The target is a bacterial MIP18 family-like domain-containing protein.

Target sequence: MTDQTATSPDTGAHAAPPPAAPEAPAFDPMARAKELAILDALRTVVDPEIGMNVVELALIKQIITGPDQTEVKMILTTPFCPYAGSMIQQIKEATEEVVGHDVKVTLLAERWDPRDAGLMW

Starting minibinder sequence: SEAEEVRRLIIEFIYLIHLIMDVFPDDEEIERIVKEFHARMREMVKNGASPEELKRLMDELLEAVRRRN

Co-folded model of the target and the binder:
């Protein structure tokens, strides 16, 4: 016969709203899990010129997640890439499959440096 | 492996393009040369270019840029 409760009284409602959440709102485990899932999905998107995925090439610069909005900020390896439109569309679609809503993909003007991906010395 | 060397040379080619454009900013003729050589690199890789062929293409690009001046 076992009727013990594993409930801790320290998790009561009176202790739930400490000021730590308003002072450090950056950490959200659901937002981080979503960001990681997006990065995993983006590993399926390959730069056809190099044959490496956009994550390992360091082409994904920022992922901004919200409850109904997501933005992926990226770069290309060159401004002359004929595959830019296809890659942007693949990034958008792969991200939408994870988040379940429309995704904005923003192409940044930053030049690609292969050393950011660990590819040159 | 040869495939790894080809990939490294593609990356070096792209980096060379960036260096050239930094040295000659806003130069329409240089941009045209770089675009042409980049298209040649893509076609060569599609057709199975060797590392030696890609190295020669990079040398040709440098010579074309030098000859412009």
């Amino acid at each position: 016969m076992t009727d013990q409760t594993a409930t801790s009284p320290d998790t009561g409602a009176h202790a739930a709203p400490p000021p730590a959440a308003p002072e450090a709102p950056a950490f959200d485990p659901m937002a981080r899990a979503k960001e990681l899932a997006i990065l995993d999905a983006l590993r399926t998107v390959v730069d056809p010129e190099i044959g490496m995925n956009v994550v390992e090439l360091a082409l994904i610069k920022q992922i901004i997640t919200g409850p109904d909005q997501t933005e992926v900020k990226m770069i290309l390896t060159t401004p002359f890439c004929p595959y830019a439109g296809s890659m942007i569309q693949q990034i958008k679609e792969a991200t939408e499959e994870v988040v379940g809503h429309d995704v904005k993909v923003t192409l940044l003007a930053e030049r690609w440096d292969p050393r950011d991906a660990g590819l040159m010395w | 492996s040869e495939a790894e060397e080809v990939r490294r040379l593609i990356i070096e080619f792209i980096y060379l393009i960036h260096l050239i454009m930094d040295v000659f900013p806003d130069d329409e003729e240089i941009e045209r040369i770089v675009k042409e050589f980049h298209a040649r690199m893509r076609e060569m890789v599609k057709n199975g270019a060797s590392p030696e062929e890609l190295k020669r293409l990079m040398d040709e690009l440098l010579e074309a840029v030098r000859r412009r001046n």

All structures and effects on binding described here are computed, not measured.

The first design changes the binder by putting asparagine in place of Ile14, alanine in place of Val34 and methionine in place of Arg42. What follows is impaired predicted binding. Asn14 hydrogen bonds to target Glu49 but gives up packing against Ile50, Thr77 and Trp112. Ala34 still meets target Phe80, and Met42 adds contact with target Tyr83.

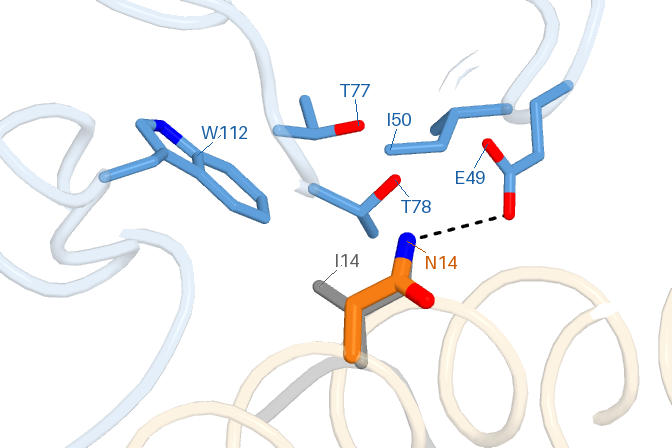
Asparagine (orange) in place of Ile14 (gray), with target Glu49, Ile50 and Trp112 in blue. Dashes in these pictures mark polar contacts in a single prediction; some don't hold up in repeat predictions, and the text doesn't count them.

Asparagine in place of Ile14 alone, compared with the running best (still the starting binder), produces far looser predicted binding. It hydrogen bonds to target Glu49 and Thr77, which in this setting apparently cannot repay the lost hydrophobic contact with target Ile50 and Trp112.

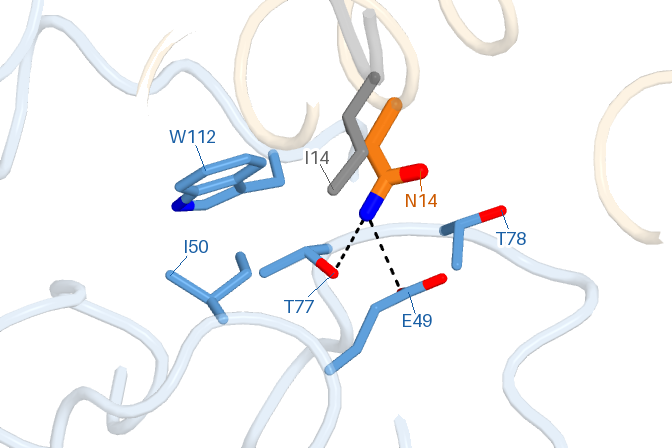
Asparagine in place of Ile14, near target Glu49 and Thr77.

With asparagine in place of His18, isoleucine in place of Glu31 and leucine in place of Val34, the binder is predicted to prove superior. Like histidine, Asn18 hydrogen bonds to the target's Thr77 backbone. Ile31 and Leu34 keep contact with target Phe80, and binder Ile17 joins them. A greasier setting plausibly suits that aromatic ring, though no edit can be credited alone. This becomes the running best.

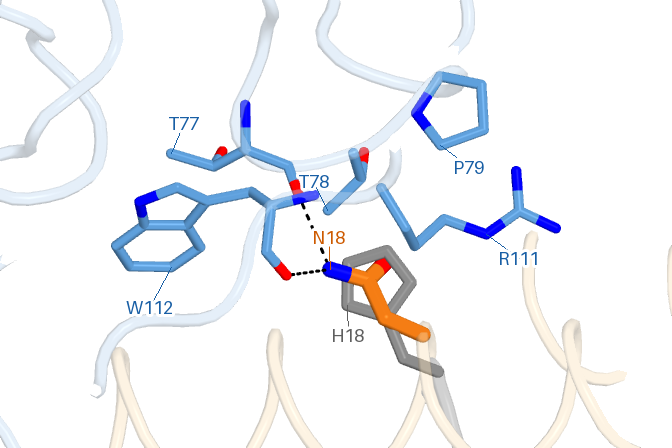
Asparagine in place of His18, near target Thr77 and Arg111.

In the design with valine in place of Ile14, glutamate in place of Tyr15 and methionine in place of Ile31, modelled binding is far weaker than in the running best. All three lose packing on the target: Val14 against Glu49, Ile50 and Thr78, Glu15 against Asp113, and Met31 against Phe80, which it only grazes.

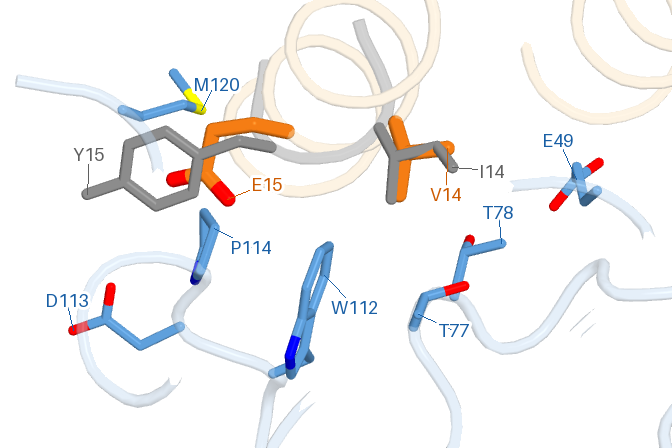
Valine in place of Ile14 and glutamate in place of Tyr15, near target Trp112 and Asp113.

The binder next takes arginine in place of Asn18, and a large predicted impairment follows. The hydrogen bond to the target's Thr77 backbone disappears, and the new positive charge sits close to target Arg111, probably repelling it.

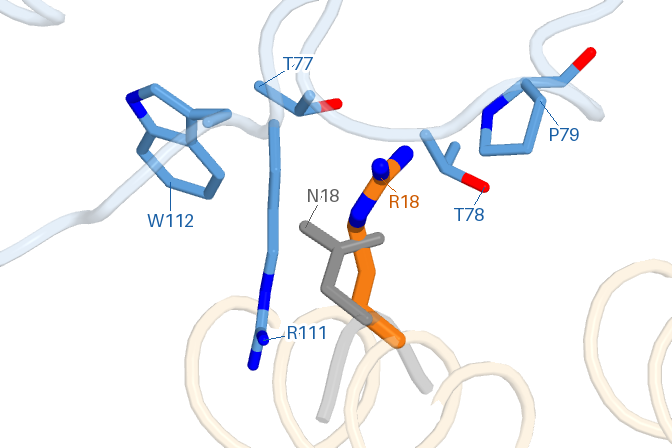
Arginine in place of Asn18, near target Thr77 and Arg111.

Phenylalanine in place of Arg8 produces predicted binding about equal to that of the running best. Arginine only brushes target Leu119, whereas the ring rests on target Met120. This hydrophobic contact brings no evident gain, and the edit is not kept.

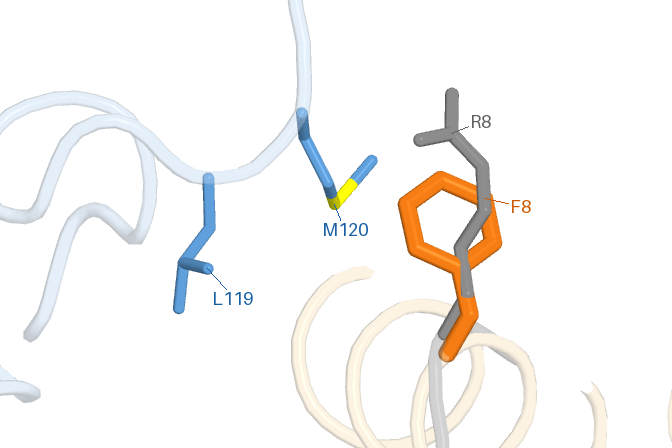
Phenylalanine in place of Arg8, near target Leu119 and Met120.

With asparagine installed in place of Arg7, the binder is expected to be inferior. The long arginine lies against target Ile50 and Met52 and hydrogen bonds to the Ile50 backbone. Asparagine seems too short to do either job.

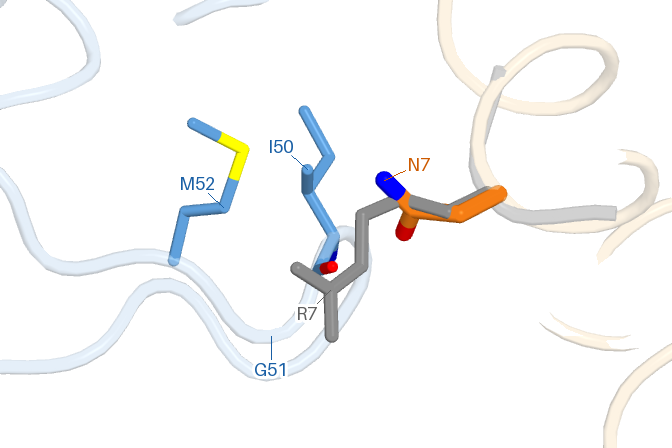
Asparagine in place of Arg7, near target Ile50 and Met52.

In the design with valine in place of Ile10, proline in place of Leu34 and arginine in place of Met41, the predicted hold on the target is weaker. Position 10 stays marginal, and Arg41 gains a salt bridge to target Glu49. However, binder positions 31 and 34 both lose packing on target Phe80, perhaps because proline disturbs the second helix.

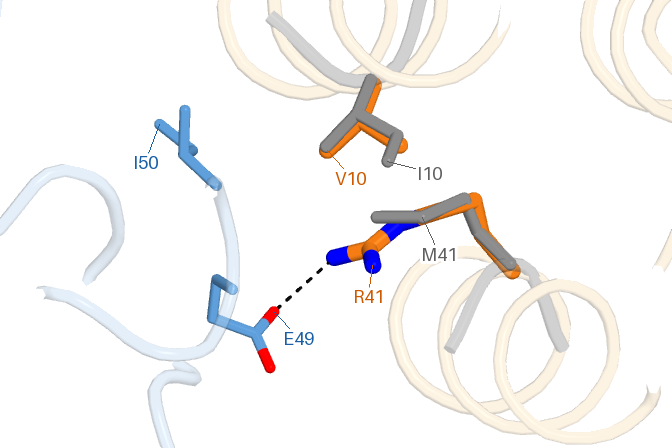
Valine in place of Ile10 and arginine in place of Met41, near target Glu49 and Ile50.

The binder is changed by tryptophan in place of Tyr15, lysine in place of Asp22 and tyrosine in place of Arg42. Predicted binding suffers. On the target, Trp15 trades Asp113 for Arg115, and Tyr42 trades Pro82 for Tyr83. The charge reversal at binder position 22 removes a salt bridge to target Arg111, a likely part of the cost.

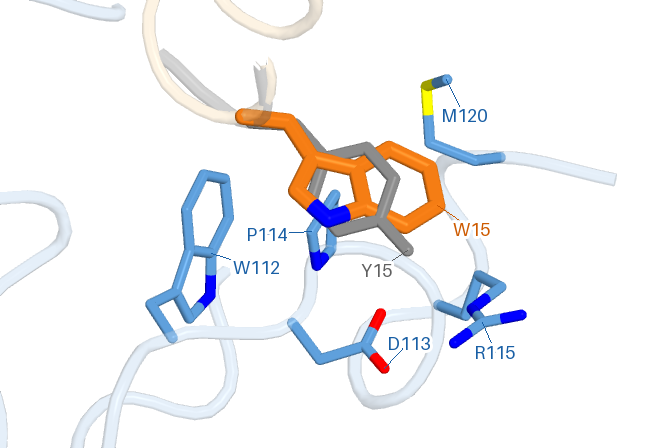
Tryptophan in place of Tyr15, near target Pro114, Arg115 and Met120.

Alanine in place of Asn18, compared with the running best, produces much looser computed binding. Alanine still touches target Arg111, but its methyl group cannot hydrogen bond to the target's Thr77 backbone, which suggests that this bond matters.

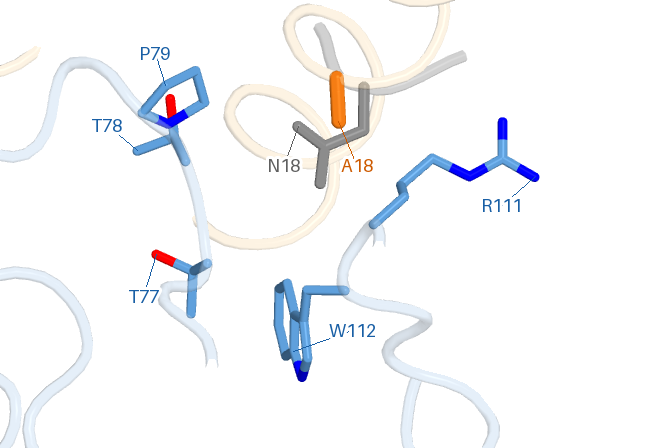
Alanine in place of Asn18, near target Thr77 and Arg111.

With threonine in place of Asn18, the binder is predicted to be poorer. Threonine is polar, yet it only skims target Thr77, Arg111 and Trp112. The missing backbone bond appears to require reach as well as polarity.

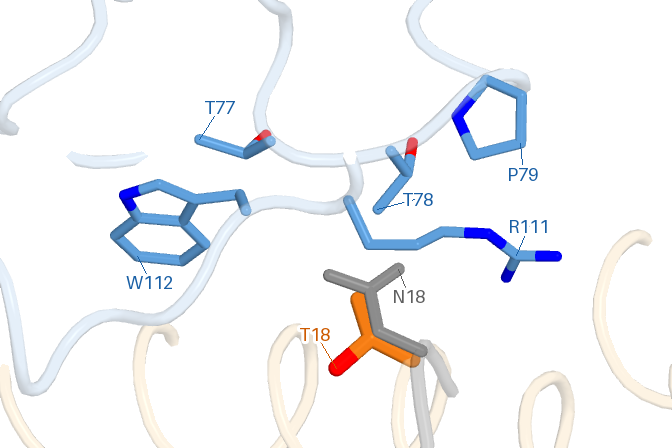
Threonine in place of Asn18, near target Thr77, Arg111 and Trp112.

In the design with lysine in place of Glu12, modelled binding is about as strong as in the running best, which is retained. Packing on target Met120 gives way to a faint touch on target Trp121, so charge here seems to matter little.

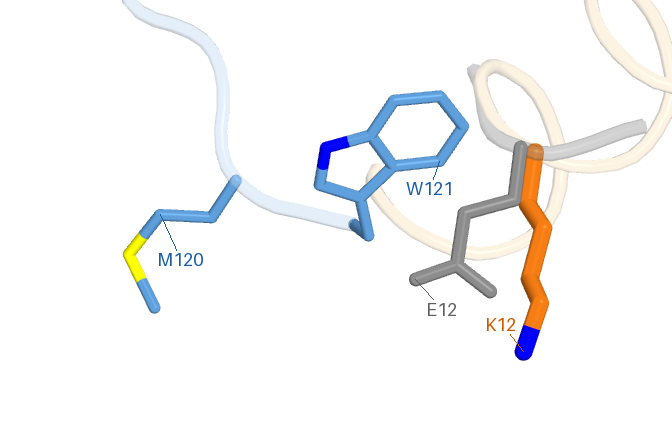
Lysine in place of Glu12, near target Met120 and Trp121.

The binder then receives leucine in place of Arg7, serine in place of Asp22 and lysine in place of Leu34. Predicted binding drops sharply. The original residues engage the target at Ile50 and Met52, Arg111, and Phe80 respectively. This design cannot be placed reliably on the target, so there are no new contacts to explain the result.

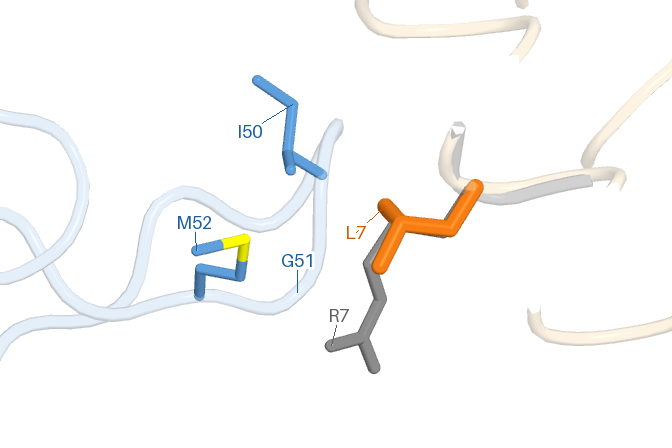
Leucine in place of Arg7, overlaid on the running best's pose near target Ile50 and Met52.

Serine in place of Ile11, tryptophan in place of Asp22 and alanine in place of Arg42 produce far looser predicted binding than the running best. Ile11 nestles among target Ile50, Trp112, Pro114, Leu119 and Met120, a hydrophobic patch that small, polar serine all but vacates. Trp22 swaps the salt bridge with target Arg111 for packing on Asp113, and Ala42 lets go of target Glu49 and Pro82.

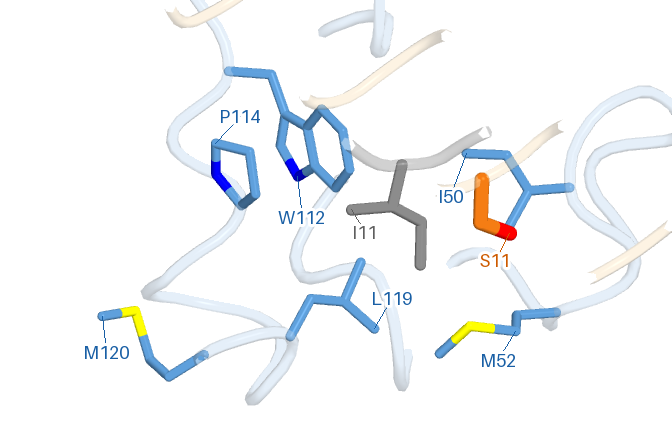
Serine in place of Ile11, near target Ile50, Trp112 and Leu119.

With asparagine installed in place of Ile14, now alongside Asn18, Ile31 and Leu34, the binder is predicted to prove superior. Asn14 again exchanges hydrophobic packing for hydrogen bonds to target Glu49 and Thr77. This time binder Ile17 also gains contact with target Thr78, and binder Arg42 packs against and hydrogen bonds to target Tyr83, although binder Met21 leaves target Phe80. The same edit is very costly in the starting binder, so its value depends on the three edits already carried, which may seat the helices differently. This becomes the running best.

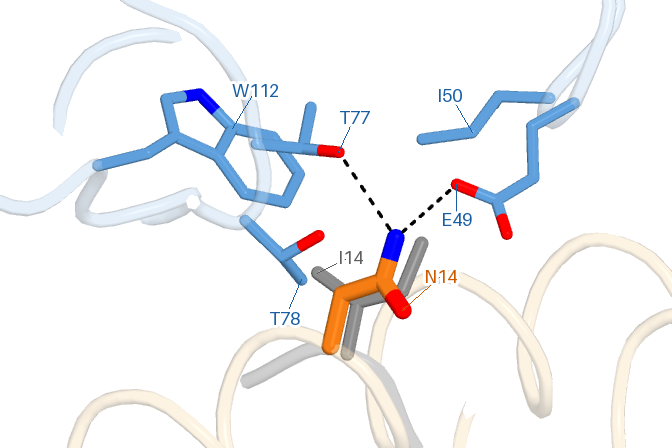
Asparagine in place of Ile14, near target Glu49, Thr77 and Thr78.

In the design with leucine in place of Arg7, leucine in place of Met21 and alanine in place of Glu43, computed binding is weaker than in the running best. Leu21 adds contact with target Phe80, and position 43 has no lasting contact either way. The cost more likely comes from Leu7 losing the target's Met52 and Ile50 backbone, and from binder Asn14 losing its bond to target Thr77.

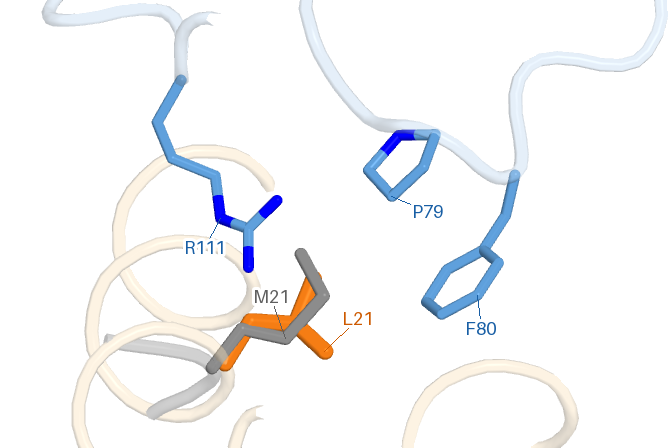
Leucine in place of Met21, near target Pro79, Phe80 and Arg111.

The binder is changed by lysine in place of Ile10, alanine in place of Leu34 and histidine in place of Leu57. The predicted result is impairment. Lys10 gains a hydrogen bond to the target backbone at Glu49, but binder Arg7 loses its own at Ile50. Ala34 still meets target Phe80. His57, on the third helix, has no lasting target contact, so any effect it has is presumably indirect.

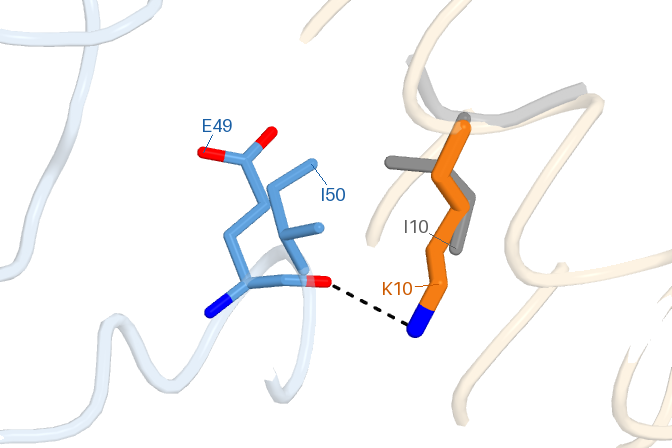
Lysine in place of Ile10, near target Glu49 and Ile50.

Phenylalanine in place of His38, arginine in place of Met41 and valine in place of Arg42 produce looser modelled binding than the running best. Phe38 packs more widely but cannot make histidine's hydrogen bond to target Glu49, and Val42 loses target Pro82 and Tyr83. A new salt bridge from Arg41 to target Glu49 apparently fails to compensate.

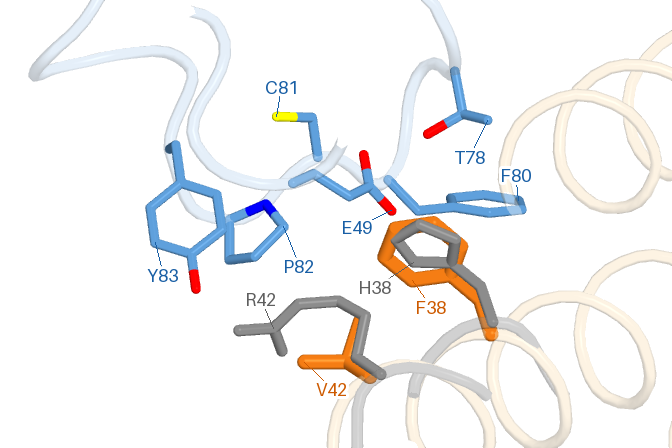
Phenylalanine in place of His38 and valine in place of Arg42, near target Glu49, Phe80 and Tyr83.

With valine in place of Tyr15, the binder is expected to be far inferior. Tyrosine spans target Asp113, Pro114 and Met120 and hydrogen bonds to Arg115, while the smaller valine reaches only Pro114. Hydrogen bonds also vanish between binder Asn18 and the target's Trp112 backbone, and between binder Arg42 and target Tyr83, suggesting that the ring helps seat the whole binder.

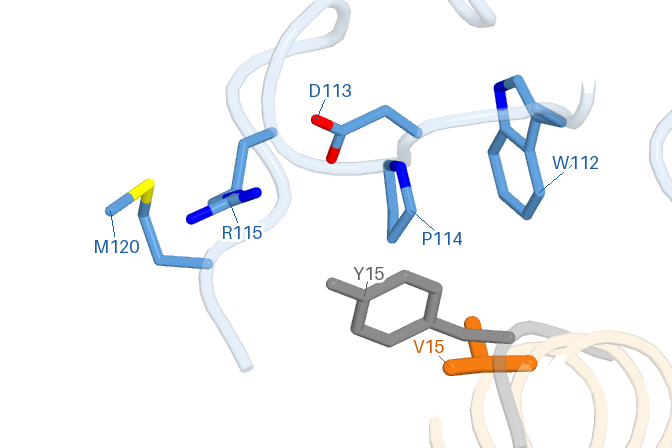
Valine in place of Tyr15, near target Pro114, Arg115 and Met120.

The best design overall carries asparagine in place of both Ile14 and His18, isoleucine in place of Glu31 and leucine in place of Val34. It is predicted to bind far better than the starting binder, with a confidently modelled interface.

Final sequence: SEAEEVRRLIIEFNYLINLIMDVFPDDEEIIRILKEFHARMREMVKNGASPEELKRLMDELLEAVRRRN

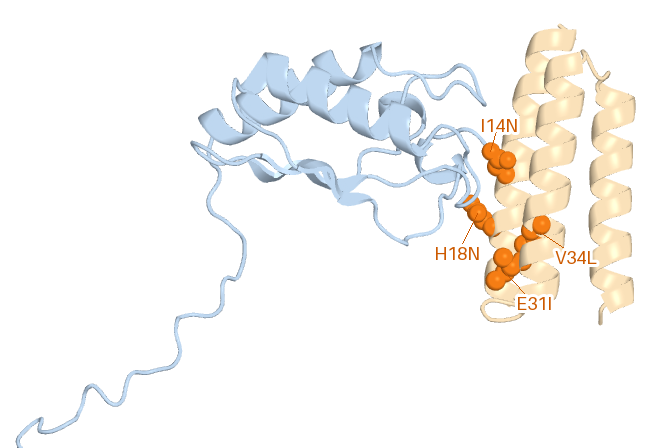
The final complex, with the target pale blue, the binder pale orange and the edited side chains as orange spheres.

Against this loop-rich target surface, the predictions favor a first helix that combines packing with well-placed polar groups. Arg7 reaches the target's Ile50 backbone, Ile11 fills the hydrophobic patch, Tyr15 covers target Pro114 and Met120, and Asp22 pairs with target Arg111. Position 18 favors asparagine, bonded to the target's Thr77 backbone. Asparagine at 14 bridges target Glu49 and Thr77, but is favored only with Asn18, Ile31 and Leu34 present. On the second helix, the predictions favor hydrophobic Ile31 and Leu34 around target Phe80, with His38 and Arg42 hydrogen bonding to target Glu49 and Tyr83.

They disfavor shorter side chains at binder positions 7 and 15, and alanine, threonine or arginine at 18. Less certainly, since these edits come only in combinations, they also disfavor a small polar residue at 11, loss of the acid at 22 and proline at 34.